Side-chain swaps in a nanobody against an SRPBCC family protein

The starting design is a nanobody of 114 residues, modelled against an SRPBCC family protein from an unclassified Nitrosopumilus.

Target sequence: MTARAPPDRVWSIISNIAGLPAWAAGAKKTTYLSKKRRGVGAARLITFEDGSRVEEHVTSWKAGESYTYVATSGLPVRAYVATISIRGARRGTEITWQSFICADMKEKEFAGFLAFMGSFYDSSLGNLKGLLERPRCK

Starting design: QVQLVESGGGLVQAGGSLRLSCAASGSIRLIYLMGWYRQAPGKQRELVAAINILGDTDYADSVKGRFTLSRDNAKNTVYLQMNSLKPEDTAVYYCNVKTFSSYWGQGTQVTVSS

Backbone model:
């Protein structure tokens, strides 16, 4: 996804790991579980509108570029490792959100979960694009 | 939160039909799996039918050809059409809805008399 905003502005929003309620689909509240707010070892607890709660810990951080995190509770998976990253583009900033998932699910259930995660990422990045491209009034 | 409203259970003679419905409401954006489980007295809860966000369905072997699961995505509602009912289908039927969490209905009794 490409947003019409400079990379520094995009990074300032996505690097606030507790700022998910402003753009992540269905996120109601996000709080820190760590003293650190950025970088490796930063952790968050996400509460979704439906009451779901997901705990995530940052495992890699490249300031201005990307961070990687793992889910430690709240997802029906054996492993969830995700990266959100940005890259400058001709007309703004390219934003990519991707993950690796391992789960003990039947084949059709897992396919549904992967499609669900894809839809979650797409909807969330659409909200983020809208936030970044909001018209500016004098 | 998430609320599940189940309907359609009851008493029916063998060979008859029932249609169960389960509507999920509340603060829900997407559901990756919806379906029905059942539990007869003294038995473990077992999957009856499930449908994923892509429309793929999975049925227990004991109900294939007799039960049909369908979904109305706009209403977050799943329907179980149960035809050619047998006494062995007697159980409490539970709606199950999965997002990041798993949610269960209160259960509805289905009784099939011979």
């Amino acid at each position: 996804m490409t947003a019409r905003a400079p990379p520094d502005r995009v990074w300032s929003i996505i690097s606030n790991i507790a700022g998910l309620p402003a753009w992540a689909a269905g996120a109601k509240k996000t709080t820190y579980l760590s003293k650190k707010r950025r970088g490796v070892g930063a952790a968050r607890l996400i509460t979704f509108e439906d009451g779901s709660r997901v705990e995530e810990h940052v495992t890699s951080w490249k300031a201005g570029e990307s961070y990687t995190y793992v889910a430690t509770s709240g997802l029906p998976v054996r492993a969830y490792v995700a990266t959100i990253s940005i890259r400058g583009a001709r007309r703004g900033t390219e934003i990519t959100w991707q993950s690796f998932i391992c789960a003990d699910m039947k084949e059709k259930e897992f396919a549904g979960f992967l499609a669900f995660m894809g839809s979650f990422y797409d909807s969330s990045l659409g909200n983020l694009k809208g936030l970044l491209e909001r018209p500016r009034c004098k | 939160q998430v609320q599940l409203v189940e309907s359609g259970g009851g008493l029916v003679q063998a060979g008859g039909s029932l249609r169960l419905s389960c509507a999920a409401s509340g603060s829900i954006r997407l559901i990756y799996l919806m379906g029905w489980y059942r539990q007869a007295p003294g038995k473990q809860r077992e999957l009856v039918a499930a449908i994923n966000i892509l429309g793929d369905t999975d049925y227990a072997d004991s109900v294939k050809g007799r039960f049909t699961l369908s979904r109305d995505n706009a209403k977050n509602t799943v329907y179980l059409q149960m035809n050619s009912l047998k006494p062995e289908d007697t159980a409490v039927y539970y709606c199950n809805v999965k997002t990041f969490s798993s949610y269960w209905g209160q259960g509805t009794q289905v009784t099939v008399s011979s």

Numbering runs sequentially along each chain, without an antibody scheme. The binder's CDR2 loop lies along the target helix that includes Lys108 and Gly112. CDR1 reaches from that helix to the target loops around Ala25 and Glu49, while CDR3 meets target Asp50, Ser52 and a hydrophobic patch around Phe116. All structures and outcomes here come from computation, not experiment. Each variant is compared with the parent sequence, the best design so far.

Binder Tyr103, in CDR3, hydrogen bonds to the backbone of target Asp50. With Y103D, would the binder hold the target more firmly?

Result: No, far less firmly, by prediction. The variant finds no reliable binding position. A shorter, negatively charged side chain probably suits the acidic target loop of Glu49 and Asp50 poorly.

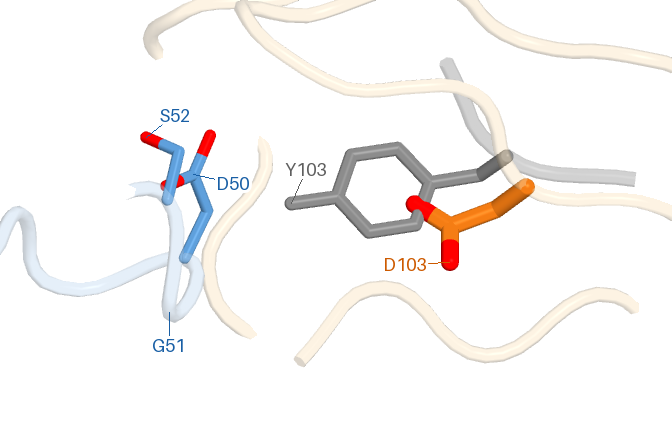
Y103D near target Asp50, Gly51 and Ser52, with the old side chain gray, the new one orange and target residues blue. These views use one predicted model apiece and draw its polar contacts as dashes; the text goes by what most predictions agree on, which may be fewer bonds.

Binder Arg29, in CDR1, rests against target Ala25 and Gly26 and forms a salt bridge with target Glu49. What is the call on R29G: keep, cut or indifferent?

Result: Indifferent; predicted binding is about flat, and the parent sequence stays. Glycine makes no lasting contact with the target, which suggests that the arginine's contacts add little overall.

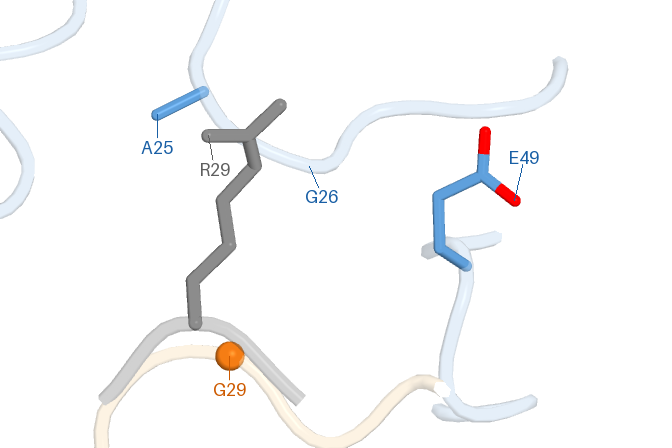
R29G with target Ala25, Gly26 and Glu49.

Binder Asp58, in CDR2, forms a salt bridge with target Lys106. Is D58Q likely to harm binding?

Result: Yes, the predicted harm is large. The complex can no longer be modelled with confidence. Glutamine is longer and neutral, so losing the charge attraction to this lysine-rich stretch of the target is a plausible cause.

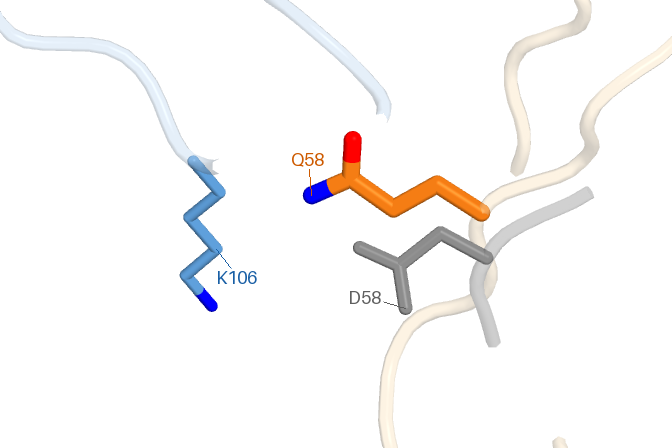
D58Q with target Lys106.

Binder Phe100, in CDR3, nestles among target Phe48, Leu75, Phe116, Met117 and Phe120. How would binding shift with F100T?

Result: It would likely weaken. Threonine gains a hydrogen bond to target Ser52, but of the five hydrophobic partners it keeps only Leu75 and Phe116. The polar bond apparently cannot repay the loss of a ring that fills the patch.

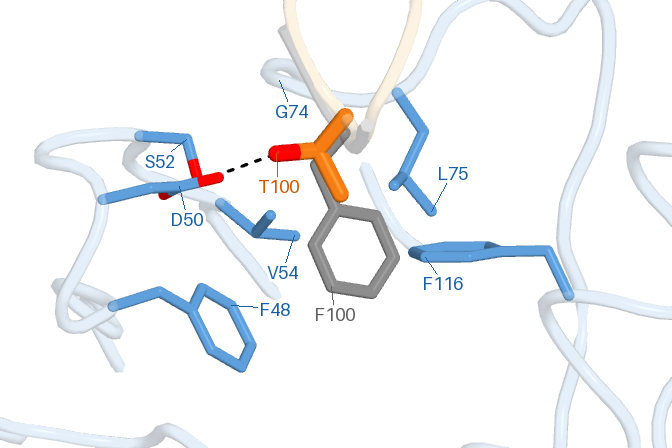
F100T with nearby target residues, including Phe48, Ser52, Leu75 and Phe116.

Binder Asp56, in CDR2, lies against target Lys108. Does D56E sacrifice binding strength?

Result: No, predicted strength improves, and D56E enters the parent sequence. Glutamate touches the same lysine, so the contacts do not explain the gain. Its extra methylene may place the negative charge more comfortably near the lysine's positive one.

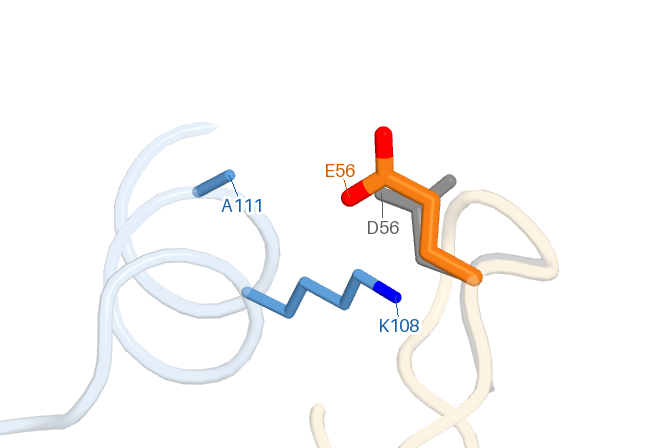
D56E with target Lys108 and Ala111.

In this parent sequence, binder Phe100 touches target Phe48, Leu75, Phe116 and Met117. Does the F100A variant gain or lose affinity?

Result: It loses a great deal of predicted affinity. Alanine only grazes the site, and CDR1 also loses its backbone hydrogen bond to target Asp50 and its salt bridge to target Glu49. A lone methyl group probably leaves the hydrophobic patch unfilled, loosening the neighbouring loop too.

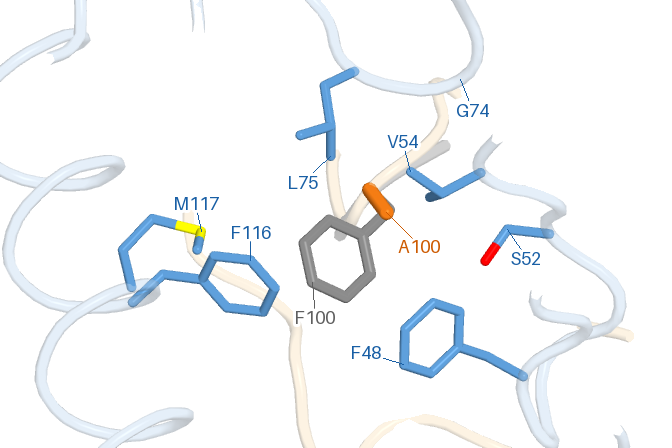
F100A with nearby target residues, including Phe48, Leu75, Phe116 and Met117.

Binder Leu30, in CDR1, leans on target Phe116. Would L30H give a firmer hold?

Result: No, the predicted hold is about as firm as before, and the swap is not adopted. Histidine still touches target Phe116 and adds a hydrogen bond to the backbone of target Ala25. Binder Ser27 loses its backbone bond to target Asp50, so gains and losses may cancel.

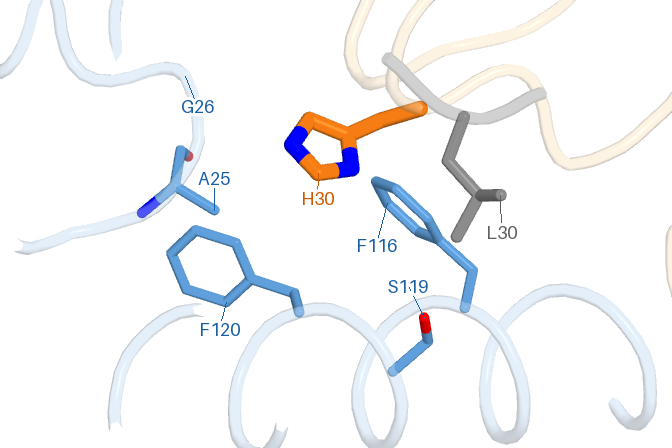
L30H with nearby target residues, including Ala25, Phe116 and Phe120.

Binder Leu54, in CDR2, covers Ala111 and Ala115 on the target helix. Is L54D one to keep, cut or shrug at?

Result: Cut; predicted binding worsens sharply. Aspartate just brushes target Ala115. The two alanines offer a nonpolar surface with no partner for a charge, which probably makes a carboxylate costly here.

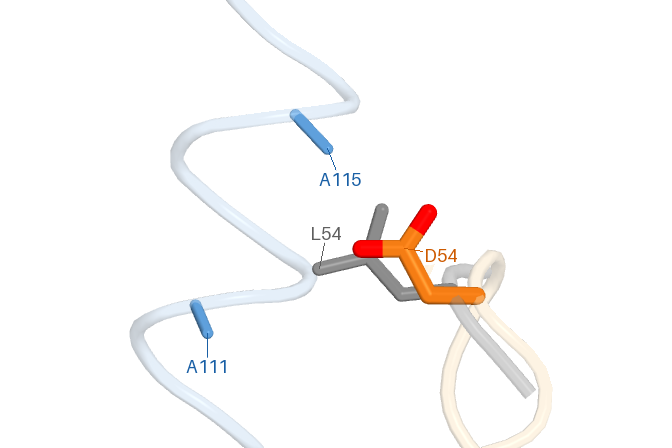
L54D with target Ala111 and Ala115.

Binder Tyr32, in CDR1, sits against target Gly112, Phe113 and Phe116. Is Y32I likely to be harmful?

Result: Yes, severely so, by prediction. No dependable arrangement of the complex emerges. Glycine leaves room on the helix for a flat ring to lie close and reach both phenylalanines, a fit that short, branched isoleucine probably cannot copy.

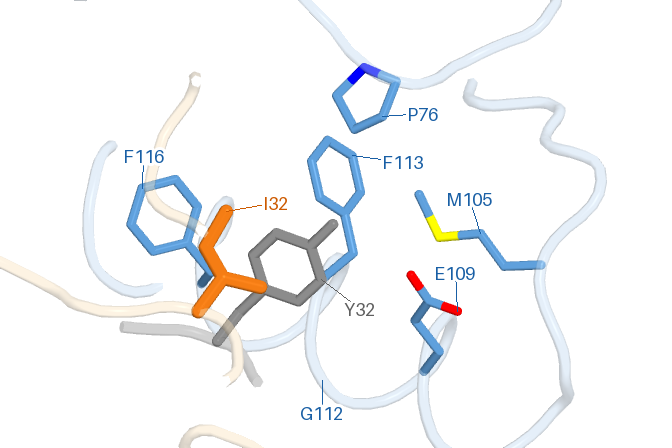
Y32I with nearby target residues, including Gly112, Phe113 and Phe116.

Binder Asn52, in CDR2, hydrogen bonds to the backbone of target Lys108 and touches target Gly112. Which way would N52Q move binding?

Result: It would likely weaken greatly. Glutamine keeps the glycine contact but loses the hydrogen bond, and binder Leu54 parts from target Ala111. The same amide on a longer side chain seems to miss its backbone partner.

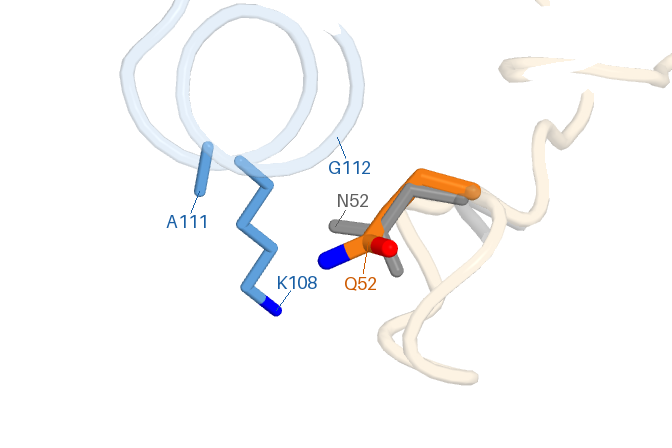
N52Q with target Lys108, Ala111 and Gly112.

Binder Asn52, with its bond to the target Lys108 backbone and its contact with target Gly112, can also be swapped for a ring. Does N52H cost binding strength?

Result: Yes, much predicted strength is sacrificed. Histidine also touches the glycine without making the hydrogen bond, and binder Asp58 loses its salt bridge to target Lys106. Together, the two swaps suggest that this spot needs asparagine's particular size and geometry.

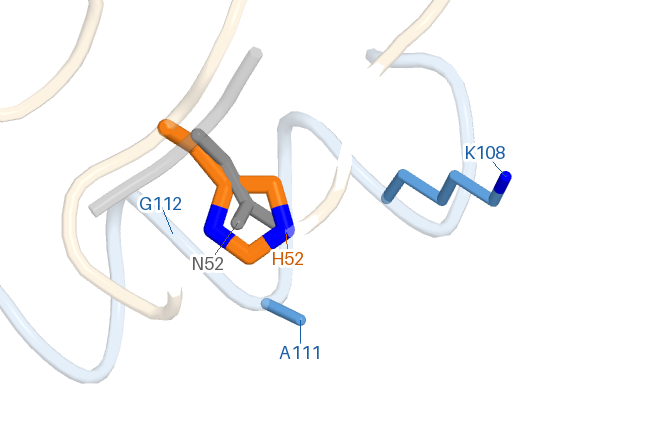
N52H with target Lys108, Ala111 and Gly112.

Binder Tyr103 still hydrogen bonds to the backbone of target Asp50. Does the Y103H variant gain or lose affinity?

Result: Neither; predicted affinity is roughly conserved, and tyrosine stays. Histidine rests against target Asp50 without the hydrogen bond, and binder Lys98 loses its salt bridge to target Glu109. The tyrosine's bond thus looks dispensable, pointing to added charge or lost bulk as the trouble with Y103D.

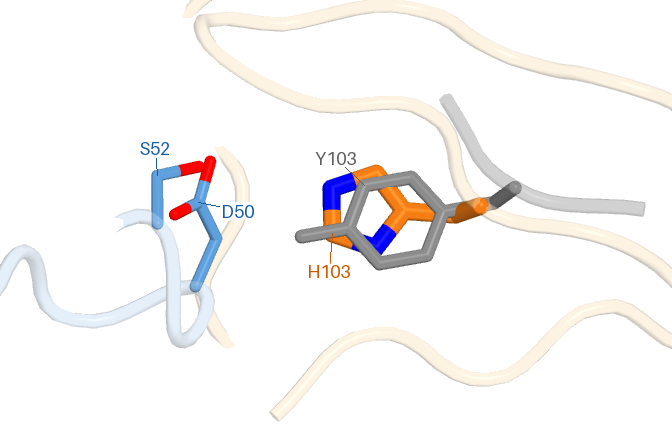
Y103H with target Asp50 and Ser52.

Binder Thr57, in CDR2, hydrogen bonds through its backbone to target Lys108. With T57I, would the binder grip more firmly?

Result: Yes, a firmer grip is predicted, and T57I joins D56E in the parent sequence. The backbone bond persists, and binder Phe100 gains a contact with target Ser52. The new side chain makes no target contact, so the benefit may be indirect, perhaps through steadying CDR2.

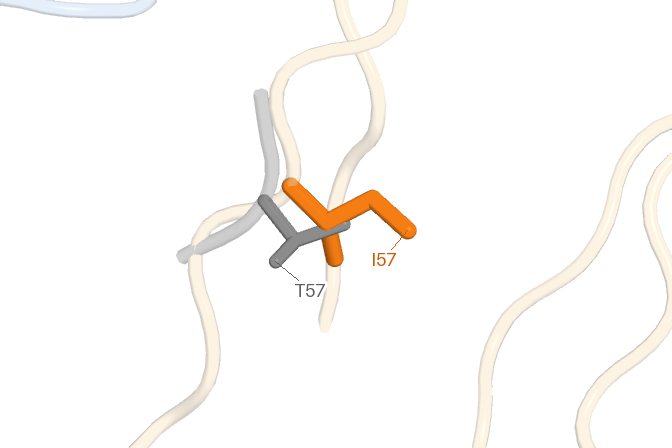
T57I, with no target residue close enough to be drawn.

Binder Leu30 continues to rest on target Phe116. Keep, cut or indifferent on L30I?

Result: Cut; predicted binding worsens. Isoleucine touches target Phe116 and Ser119, while binder Phe100 loses its contact with target Ser52. These changes hardly explain the drop. Branching next to the backbone, which both leucine and histidine lack, may fit this loop poorly.

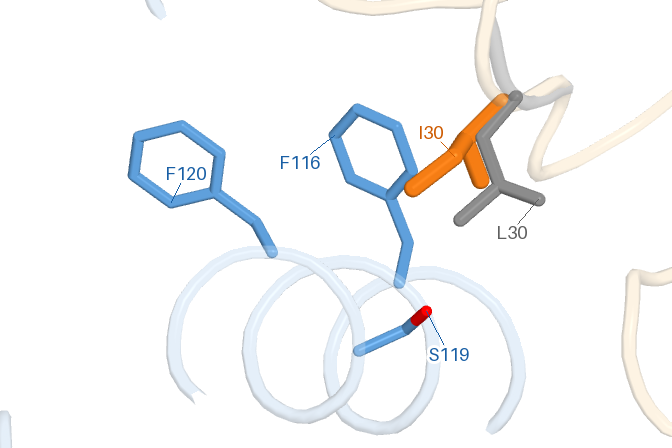
L30I with target Phe116, Ser119 and Phe120.

Binder Ile53, in CDR2, lies against target Gly112. Should I53R be expected to harm binding?

Result: Yes, it is likely harmful. Arginine touches target Phe116 instead, CDR1 contacts rearrange, and binder Phe100 loses target Phe120. A long, charged side chain may crowd this mostly nonpolar face of the helix.

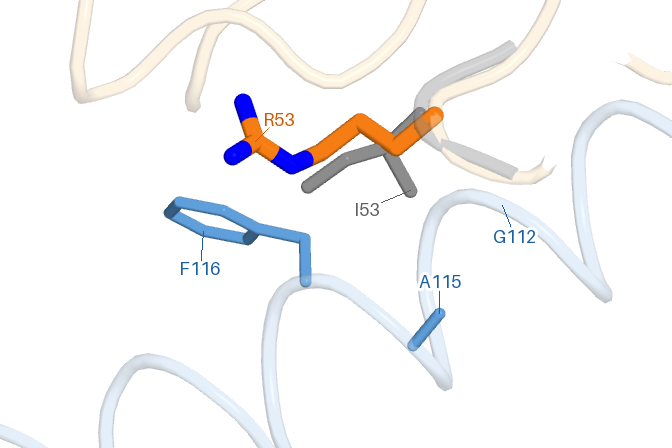
I53R with target Gly112, Ala115 and Phe116.

Binder Leu33, in CDR1, touches target Glu109. How would binding respond to L33N?

Result: It would probably strengthen, and L33N is carried into the parent sequence. Asparagine keeps the contact. Binder Tyr32 now reaches target Met105, binder Lys98 lies against target Glu109, and binder Thr99 hydrogen bonds to target Ser52. A polar amide is plausibly a better neighbour for the glutamate than leucine is.

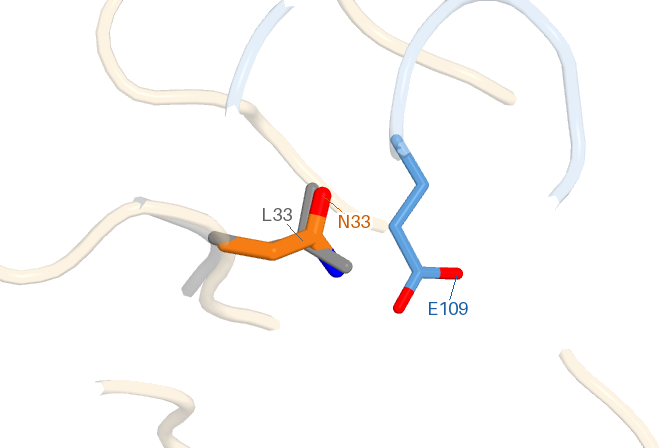
L33N with target Glu109.

Binder Phe100 now contacts target Phe48, Leu75, Phe116, Met117 and Phe120. Does F100H give up binding strength?

Result: Yes, predicted strength falls. Histidine keeps the first three partners and adds target Val54, but loses target Met117 and Phe120. Binder Thr99 and Ser101 each lose a hydrogen bond to target Ser52. A smaller, more polar ring seems to fill the patch less well than phenylalanine.

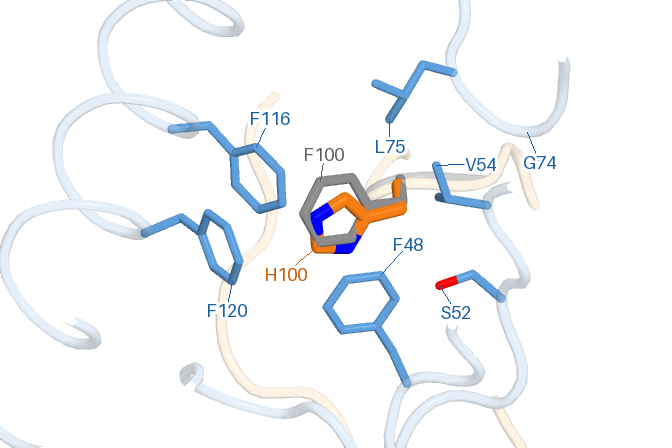
F100H with nearby target residues, including Phe48, Val54, Leu75, Phe116 and Phe120.

Binder Leu54 still covers target Ala111 and Ala115. Does the L54I variant gain or lose affinity?

Result: Neither; predicted affinity barely moves, and leucine stays. Isoleucine covers both alanines. Set beside L54D, this suggests that nonpolar character matters more here than exact shape.

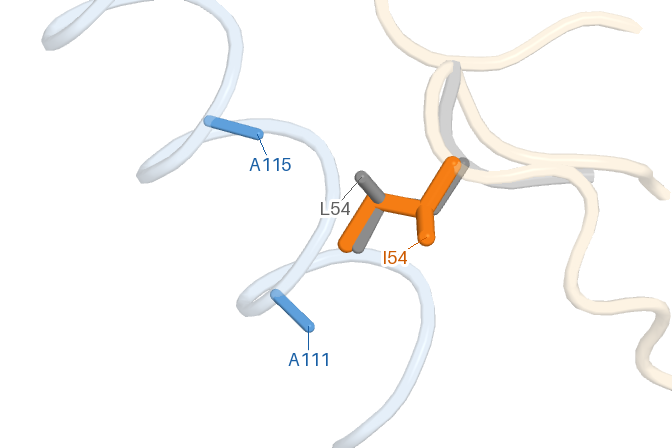
L54I with target Ala111 and Ala115.

The best design overall carries L33N+D56E+T57I. It is predicted to bind far better than the starting design, and its interface is modelled with confidence.

Final design: QVQLVESGGGLVQAGGSLRLSCAASGSIRLIYNMGWYRQAPGKQRELVAAINILGEIDYADSVKGRFTLSRDNAKNTVYLQMNSLKPEDTAVYYCNVKTFSSYWGQGTQVTVSS

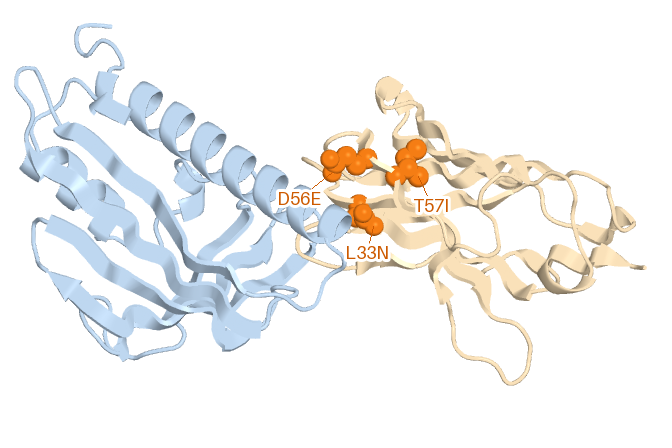
The whole final complex, with the target pale blue, the binder pale orange and the side chains that differ from the start as orange spheres.

For this target, the predictions favor two aromatic anchors on the binder: Phe100 in the patch formed by target Phe48, Leu75, Phe116, Met117 and Phe120, and Tyr32 against target Gly112, Phe113 and Phe116. Along the target helix, they favor binder Asn52 for its bond to the Lys108 backbone, isoleucine at binder position 53, and leucine or isoleucine at 54.

Near target Lys106 and Lys108, they favor acidic binder residues, Glu56 and Asp58, although Asp58 ends up against target Lys108 without its original salt bridge. They also prefer polar Asn33 on the binder beside target Glu109, and isoleucine at binder position 57. There is more latitude at binder position 29, which tolerates glycine, and at 30 and 103, which tolerate histidine.

On the binder, the predictions argue against shrinking either aromatic anchor, enlarging Asn52, neutralizing Asp58, placing isoleucine at 30, and introducing arginine at 53 or aspartate at 54 or 103.